Interviewer: Which surface of the target does this nanobody cover?

Designer: It lies across several strands and their adjoining loops on a GOLD domain-containing protein from Hymenobacter. The structures and binding effects, however believable, are all computed rather than measured.

Interviewer: Residues are numbered sequentially along each chain, with no antibody scheme.

The target is: MNILLFAAFALGLTSCLSTSPDTCQSTALTPVLSATGPKTIAVNQPATFTLSYEIQNGCGTFAGLQEQANTDTRLVGVNIKYDGCNCPQTVTPAQTTYTFQPTTAGTYYVRFVGSTGYLIDTLVAK

The starting nanobody is: DVQLVESGGGLVQAGGSLRLSCAASGFTPSFFLEYWGRQAPGKGREWVSDIDLDNGEIYYASSVKGRFTISRDNAKNTLYLQMNNLKPEDTALYYCVKLRYRGGFLHLVWGQGTQVTVSS

In silico complex, binder last:
Amino acid sequence: MNILLFAAFALGLTSCLSTSPDTCQSTALTPVLSATGPKTIAVNQPATFTLSYEIQNGCGTFAGLQEQANTDTRLVGVNIKYDGCNCPQTVTPAQTTYTFQPTTAGTYYVRFVGSTGYLIDTLVAK
Amino acid sequence: DVQLVESGGGLVQAGGSLRLSCAASGFTPSFFLEYWGRQAPGKGREWVSDIDLDNGEIYYASSVKGRFTISRDNAKNTLYLQMNNLKPEDTALYYCVKLRYRGGFLHLVWGQGTQVTVSS
């Protein structure tokens, strides 16, 4: 019965120590440079904001939005994945959309992470 | 290489107060945004409060506004969160995050967190 417990621990050490190649992959937030969207919206209708940003080199691709939400606030950042070790050093302007749908009337603050603080769009849902 | 260390957590009765600290050590780069987040057991991360170091603007989540106060000691490079009138729903791991912008990238530095437990 006790012998079976010793056999399970030998396999993990060999795979961790020696063979992972270097990979030139990273994901990072990029600053939102502008954010344009509605100032008012009907409750239960989607509000769509157009976000402008830059991809810093030719290895970058849009990797989604990061969102944290409270009752009246949305905190939004843009993720870029960089994949490659030898990247063209070209800065490329890009855009994406952020959409959310208020289900209750009120004032909402959509805060986009910029280069020196937030870009804040105020949205009134009626 | 900067490291963030939170302290000041603990067990407190409802209605009580705690003051959290987030000290930066090592070679400290220029940050533009510093914030407190929290994570309650079995829940997602929640933004609590932040300070924009370029213009001094301060924001609070509506759930803590009027009870929590964020502040900073620039000489000690330390971020604080004064938490008053604590409620059981404030129970969480509290962590600080600092943001810097470099070369088109936003870089985040995370602390380990300090546990706050509010008994009813």
């Amino acid at each position: 019965m006790n012998i079976l417990l010793f056999a399970a621990f030998a396999l993990g050490l060999t795979s961790c120590l020696s063979t992972s190649p270097d990979t030139c992959q990273s994901t990072a937030l990029t600053p939102v440079l502008s954010a344009t969207g509605p100032k008012t919206i009907a409750v239960n209708q989607p509000a769509t904001f157009t976000l402008s940003y830059e991809i810093q080199n030719g290895c970058g691709t849009f990797a989604g939005l990061q969102e944290q939400a409270n009752t009246d606030t949305r905190l939004v950042g843009v993720n870029i994945k960089y994949d490659g070790c030898n990247c063209p050093q070209t800065v490329t302007p890009a855009q994406t959309t952020y959409t959310f749908q208020p289900t209750t009337a009120g004032t909402y603050y959509v805060r986009f992470v910029g280069s020196t603080g937030y870009l804040i769009d105020t949205l009134v849902a009626k | 290489d900067v490291q963030l260390v939170e302290s000041g957590g603990g067990l407190v009765q409802a209605g009580g107060s705690l003051r959290l600290s987030c000290a930066a050590s090592g070679f400290t780069p220029s940050f533009f945004l510093e914030y407190w987040g929290r994570q309650a057991p079995g829940k997602g991360r929640e933004w609590v409060s932040d300070i924009d170091l370029d213009n001094g603007e301060i924001y609070y989540a509506s759930s803590v506004k009027g009870r929590f106060t964020i502040s900073r000691d620039n000489a000690k490079n330390t971020l604080y969160l004064q938490m008053n009138n604590l409620k059981p729903e404030d129970t969480a791991l509290y962590y600080c995050v600092k943001l810097r912008y470099r070369g088109g990238f936003l870089h985040l530095v995370w602390g380990q967190g300090t546990q706050v437990t509010v008994s009813s």

Where do they meet?

Designer: The binder's CDR1 rests on the target stretch from Ser115 to Tyr118, and CDR2 faces target Arg111 and Tyr118. CDR3 covers target Leu29 to Pro31, Gln56 and Tyr82, while framework Trp47 meets target Asn70.

Interviewer: The first trial is Asp50Lys, in the binder's CDR2. What happens?

Designer: A predicted loss. Asp50 forms a salt bridge with target Arg111 and a hydrogen bond with target Tyr118. The lysine variant has no reliable pose, but a positive charge beside that arginine would plausibly be repelled.

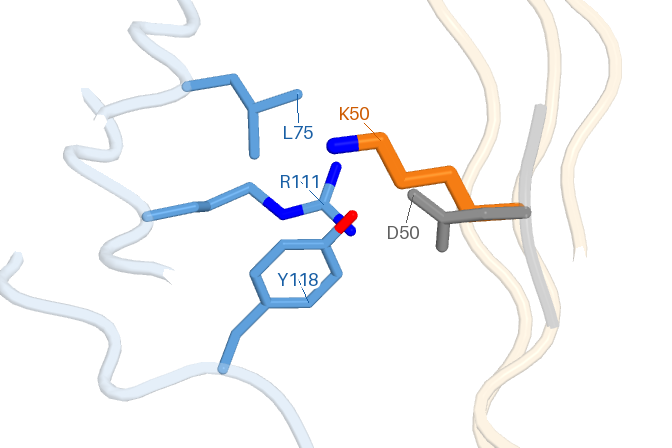
Asp50Lys is laid onto the earlier pose, with the old side chain gray, the new one orange, and target Leu75, Arg111 and Tyr118 blue. Here and below, any dashes link polar atoms that lie close in one sampled model; the description keeps to bonds found in a majority of the models.

Interviewer: What about Leu99Gln + Gly103Ala, in CDR3?

Designer: That is a predicted loss against the start. Leu99 only grazes target Val113, as Gly103 does target Gln56, and the variant cannot be placed with confidence. Such faint contacts don't explain the result.

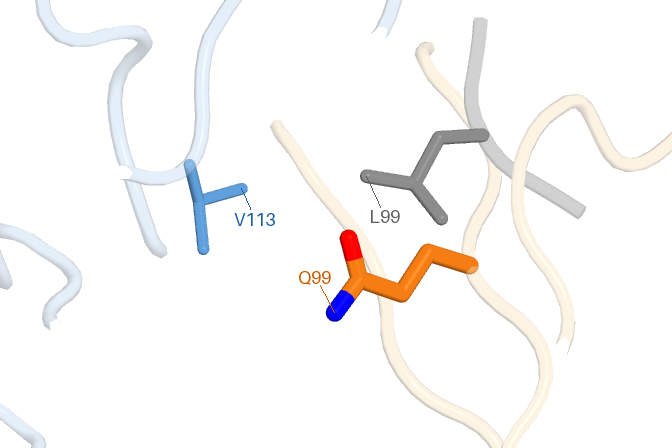
Leu99Gln is shown beside target Val113.

Interviewer: And Asp52Asn + Leu108Val, in CDR2 and CDR3?

Designer: The pair brings a predicted gain and becomes the best design so far. Asp52 hardly reaches the target, whereas neutral Asn52 hydrogen-bonds to the backbone of target Thr116. Val108 sits against target Leu29, as leucine does. The change at 52 looks the likelier cause, though neither mutation is isolated.

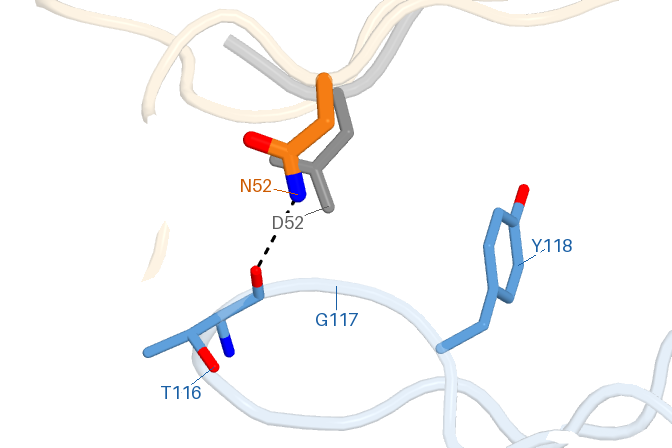
Asp52Asn appears with target Thr116, Gly117 and Tyr118.

Interviewer: Building on that, how does Phe32Arg + Leu33His fare in CDR1?

Designer: It gives a large predicted loss. Phe32 lies against target Ser115 and Thr116, and Leu33 against target Tyr118. With both replaced by polar side chains, no dependable pose emerges, perhaps because this patch needs some nonpolar cover.

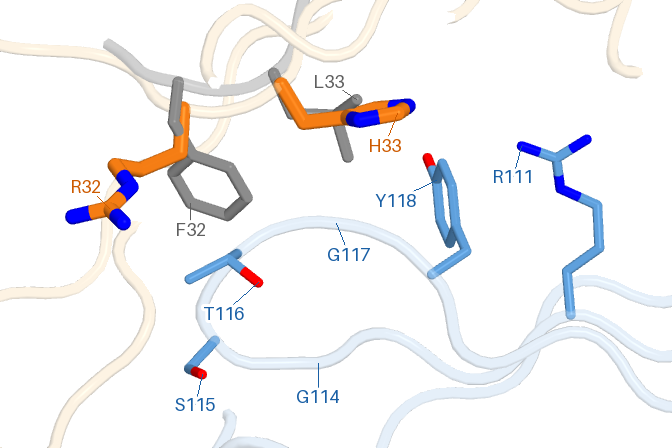
Phe32Arg + Leu33His is shown with target Arg111 and Gly114 through Tyr118.

Interviewer: What does Leu99Asn + Gly104Lys do in CDR3?

Designer: The predicted loss is large. Beforehand, Leu99 skims target Val113, and Gly104 skims target Thr30, Pro31 and Gln56; afterwards, the pose is uncertain. Losing a hydrophobic side chain or a flexible glycine might disturb the loop's shape.

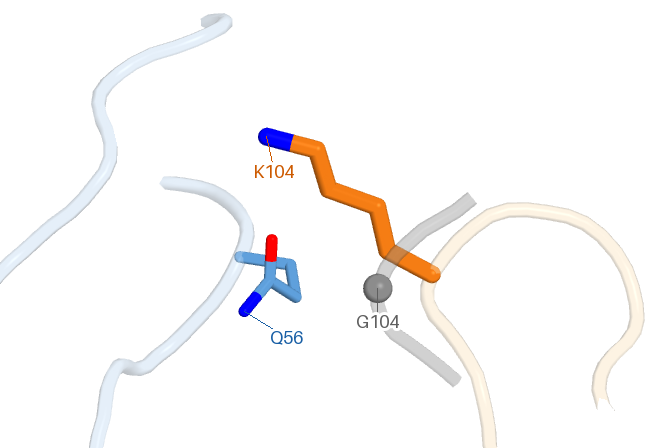
Gly104Lys is drawn near target Gln56.

Interviewer: And Tyr101Arg alone, in the same loop?

Designer: A predicted gain, and it is carried forward. Tyrosine rests on target Pro31 and Ser115, while arginine exchanges that packing for a hydrogen bond to the Ser115 backbone. A long, flexible donor seems well suited to reaching a carbonyl in this target loop.

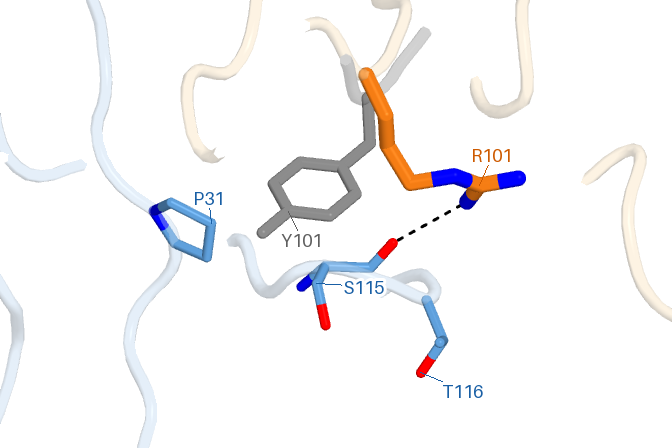
Tyr101Arg appears with target Pro31, Ser115 and Thr116.

Interviewer: How about Phe32Tyr + Leu99Ile + Val108Leu, across CDR1 and CDR3?

Designer: Together they yield a predicted gain, making this the best design so far. Tyr32 keeps an aromatic ring on target Thr116, adds contact with Ser115 and hydrogen-bonds to the Gly114 backbone. Ile99 still only brushes target Val113, the restored Leu108 stays on target Leu29, and binder Leu33 picks up target Gly117. The added hydroxyl is an attractive explanation, but the credit cannot be divided.

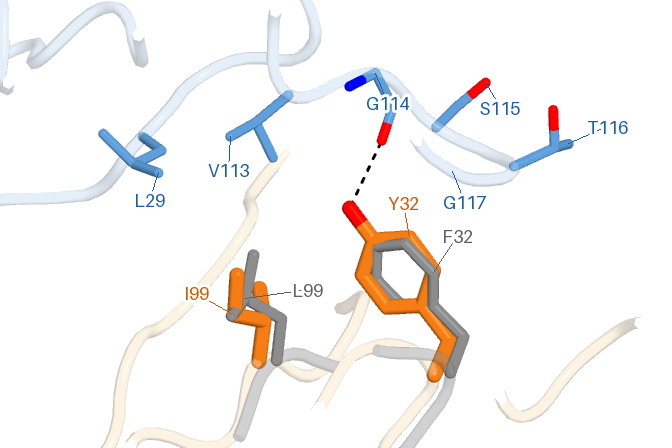
Phe32Tyr + Leu99Ile is shown with target Leu29 and Val113 through Gly117.

Interviewer: What comes of Asn52Leu, in CDR2?

Designer: Predicted binding is essentially unchanged, so Asn52 stays. Leucine gives up the hydrogen bond to target Thr116 and lies against target Gly117 and Tyr118. Other contacts shift both ways, with binder Trp47 gaining target Arg111 and binder Leu106 losing target Thr30, for example. Packing can apparently stand in for that bond.

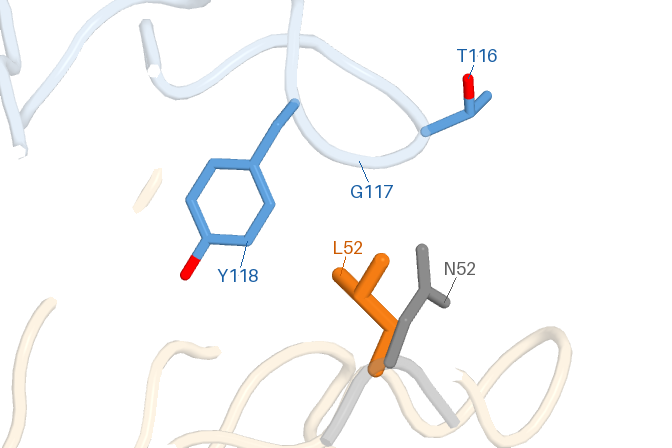
Asn52Leu is drawn beside target Thr116, Gly117 and Tyr118.

Interviewer: And Asp50Val, nearby?

Designer: A large predicted loss. Valine cannot reproduce aspartate's salt bridge to target Arg111 or its hydrogen bond to target Tyr118, and the variant has no trustworthy pose. Since valine is neutral, simply removing the carboxylate appears costly, even without repulsion.

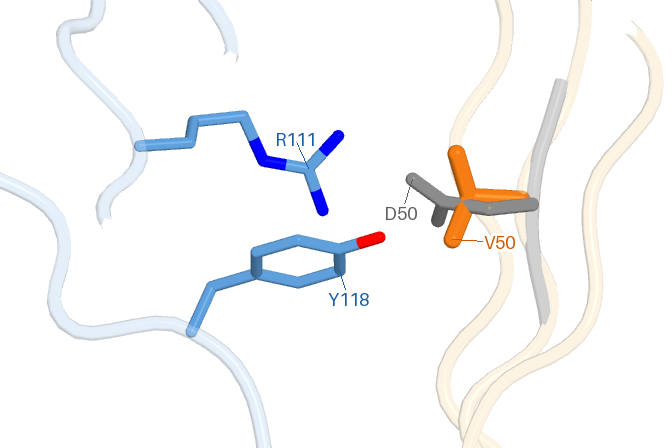
Asp50Val is overlaid on the earlier pose, with target Arg111 and Tyr118.

Interviewer: What is the result of Leu106Arg, in CDR3?

Designer: It comes out as a predicted loss. Leu106 pairs its backbone with that of target Leu29 and nestles against Leu29, Thr30 and Pro31. Arginine keeps the backbone bond but leaves Thr30, reaching target Ser115 and hydrogen-bonding to its backbone. That new bond seems not to repay putting a charge on a largely nonpolar patch.

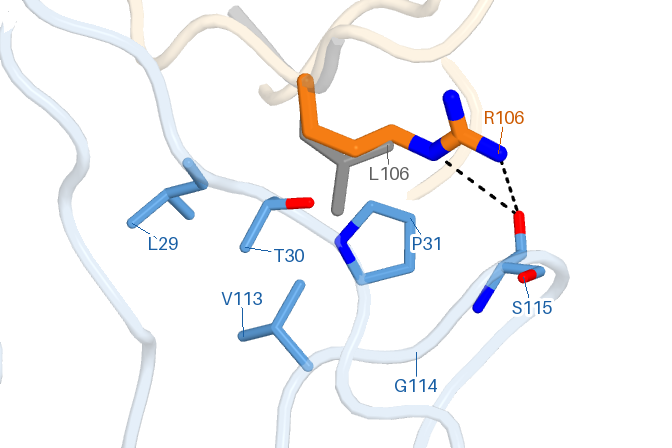
Leu106Arg appears with target Leu29 through Pro31 and Val113 through Ser115.

Interviewer: Take Leu33Val + Arg101Ser + Phe105Met, in CDR1 and CDR3.

Designer: There the prediction is a loss. Val33 holds target Tyr118 but loses Gly117, and Ser101 has no lasting contact to replace arginine's bond to target Ser115. Met105 keeps phenylalanine's target partners, Ala28, Gln56 and Tyr82. Shorter reach at 33 and 101 may be responsible, though the missing ring could matter too.

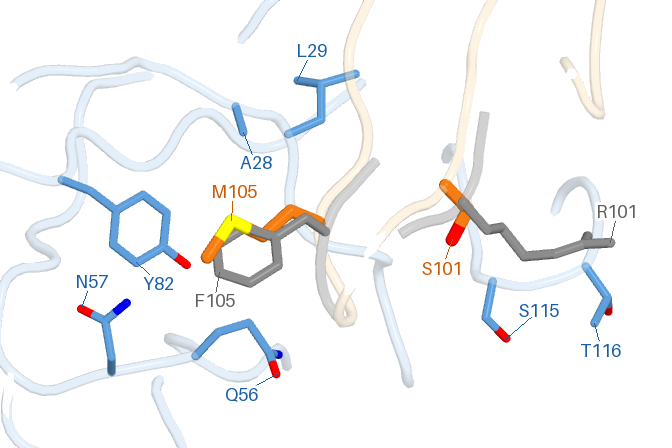
Phe105Met + Arg101Ser is shown with target residues including Ala28, Gln56, Tyr82 and Ser115.

Interviewer: How does Gly104Ser + Leu106Phe do, in CDR3?

Designer: It produces a large predicted loss. Ser104 settles on target Gln56, which glycine only skims. Phe106 retains the backbone bond to target Leu29 but trades Thr30 for Gly114 and Ser115. The ring may fit poorly, or serine may restrict the turn.

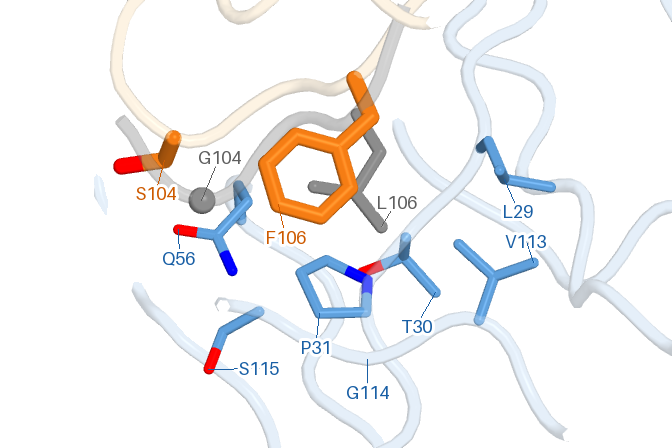
Leu106Phe + Gly104Ser is drawn with target Leu29 through Pro31, Gln56 and Val113 through Ser115.

Interviewer: And Asp50Ile + Phe105Arg + Leu106Asn, spanning CDR2 and CDR3?

Designer: A large loss is predicted, with no convincing pose. The carboxylate that pairs with target Arg111 goes, along with the hydrophobic side chains covering target Tyr82 and Leu29. Two separate parts of the interface are probably weakened at once.

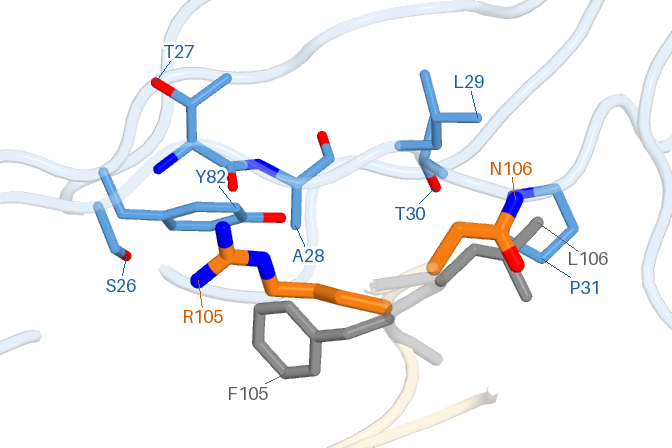
Leu106Asn + Phe105Arg is laid onto the earlier pose, with target Ser26 through Pro31 and Tyr82.

Interviewer: What about Asp50Gln + Phe105Gln, in those same loops?

Designer: Also a large predicted loss, and the new contacts cannot be read reliably. Glutamine can hydrogen-bond, but it lacks aspartate's charge for target Arg111 and phenylalanine's ring for target Ala28, Gln56 and Tyr82. Either absence could contribute.

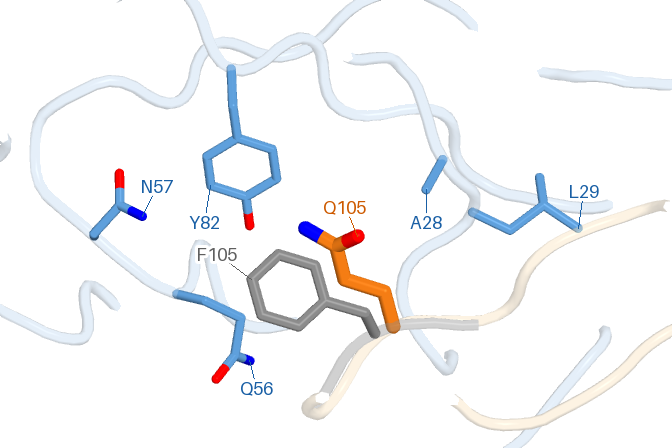
Phe105Gln appears with target Ala28, Leu29, Gln56, Asn57 and Tyr82.

Interviewer: What does Leu106Ala do by itself?

Designer: This single mutation causes a large predicted loss. Alanine keeps the backbone bond and still touches target Leu29 and Pro31, but no longer Thr30; binder Tyr32 also slips off target Thr116. Since the backbone pairing survives, leucine's nonpolar bulk seems important in its own right.

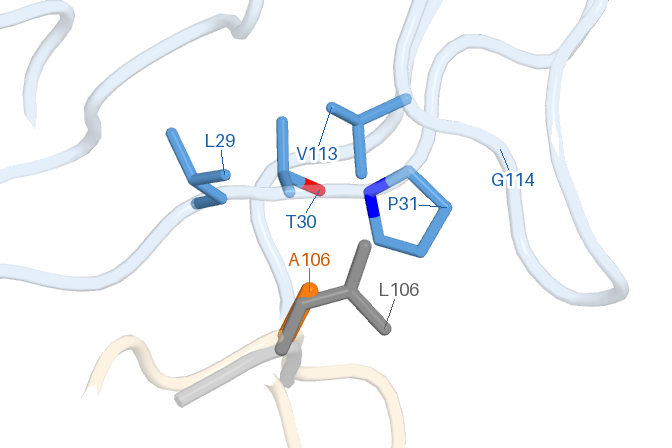
Leu106Ala is shown with target Leu29 through Pro31, Val113 and Gly114.

Interviewer: And Tyr35His + Gly104Tyr, in CDR1 and CDR3?

Designer: The outcome is a predicted loss. Tyr35 hydrogen-bonds to target Gln68 and leans on Gln68 and Leu75, which the smaller histidine scarcely reaches. Tyr104 meets target Gln56, while binder Leu106 loses target Thr30. The weakened Gln68 contact is a plausible cause, as is an altered CDR3 turn.

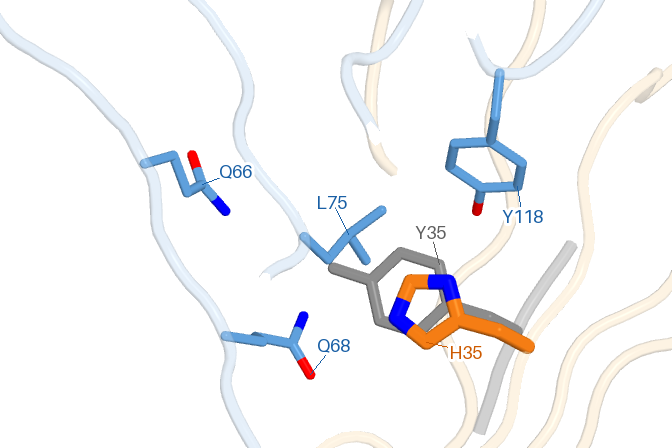
Tyr35His is drawn with target Gln66, Gln68, Leu75 and Tyr118.

Interviewer: How does Tyr32Ile + Phe105Leu + His107Thr fare, again in CDR1 and CDR3?

Designer: It registers a predicted loss. Ile32 lacks tyrosine's bond to target Gly114 and makes only glancing contact, and Thr107 gives up histidine's hold on target Ala28. Leu105 keeps phenylalanine's partners and adds target Thr30, which binder Leu106 loses. The contacts cast more suspicion on 32 and 107, without separating the three.

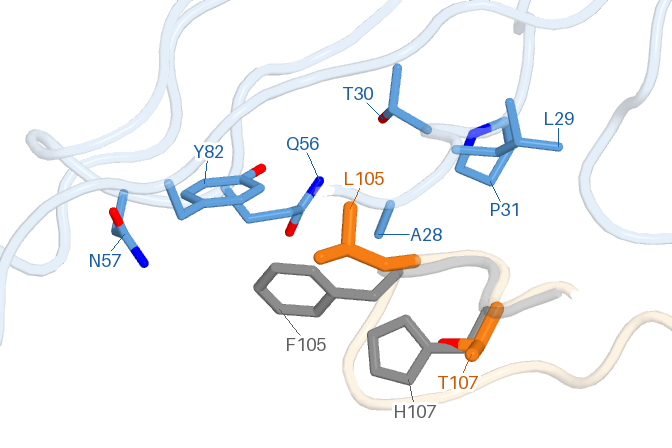
Phe105Leu + His107Thr appears with target Ala28 through Pro31, Gln56, Asn57 and Tyr82.

Interviewer: What happens with Gly104Thr + Leu106Trp, in CDR3?

Designer: A large predicted loss. Thr104 presses on target Gln56, and Trp106 keeps the Leu29 backbone bond while spreading onto target Val113, Gly114 and Ser115 and leaving Thr30. Binder His107 even gains a bond to the backbone of target Thr27. These added contacts don't explain the result; strain in the loop might.

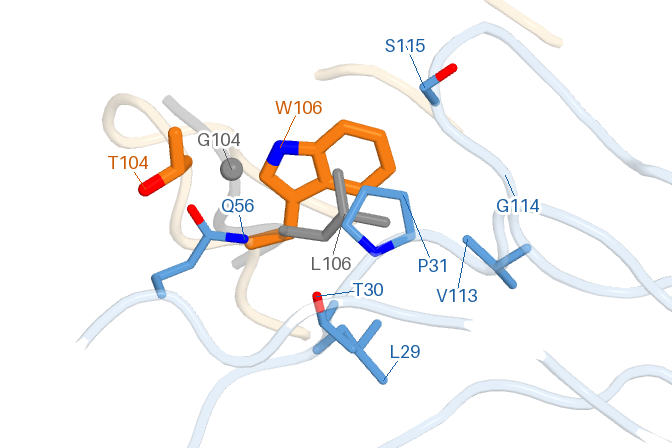
Leu106Trp + Gly104Thr is shown with target Leu29 through Pro31, Gln56 and Val113 through Ser115.

Interviewer: Which design is best overall?

Designer: The one carrying Phe32Tyr + Asp52Asn + Leu99Ile + Tyr101Arg, with position 108 back at leucine. It shows a large predicted gain over the start, and its modelled interface is moderately confident.

Its sequence is: DVQLVESGGGLVQAGGSLRLSCAASGFTPSFYLEYWGRQAPGKGREWVSDINLDNGEIYYASSVKGRFTISRDNAKNTLYLQMNNLKPEDTALYYCVKIRRRGGFLHLVWGQGTQVTVSS

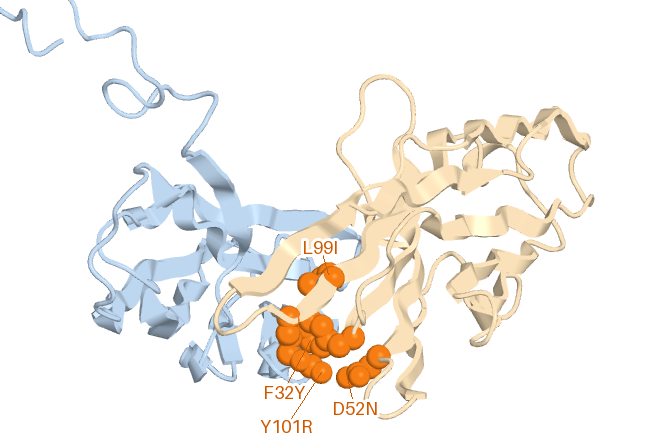
The whole final complex shows the target in pale blue, the binder in pale orange, and side chains that differ from the start as orange spheres.

Interviewer: So what does this target want from a binder?

Designer: The predictions most clearly favor Asp50, a negative charge facing target Arg111 and Tyr118, and Leu106, a medium-sized hydrophobic side chain on target Leu29 to Pro31. They also favor hydrogen-bond donors along the target backbone from Gly114 to Thr116: Arg101 on its own evidence, Tyr32 and Asn52 within combinations, although leucine serves about equally at 52.

With less certainty, they support keeping nonpolar side chains at binder positions 33, 99 and 105, Tyr35 against target Gln68, and glycine at 104. They disfavor removing the charge at 50, shrinking or charging 106, and enlarging 104 and 106 together, even when that adds contacts.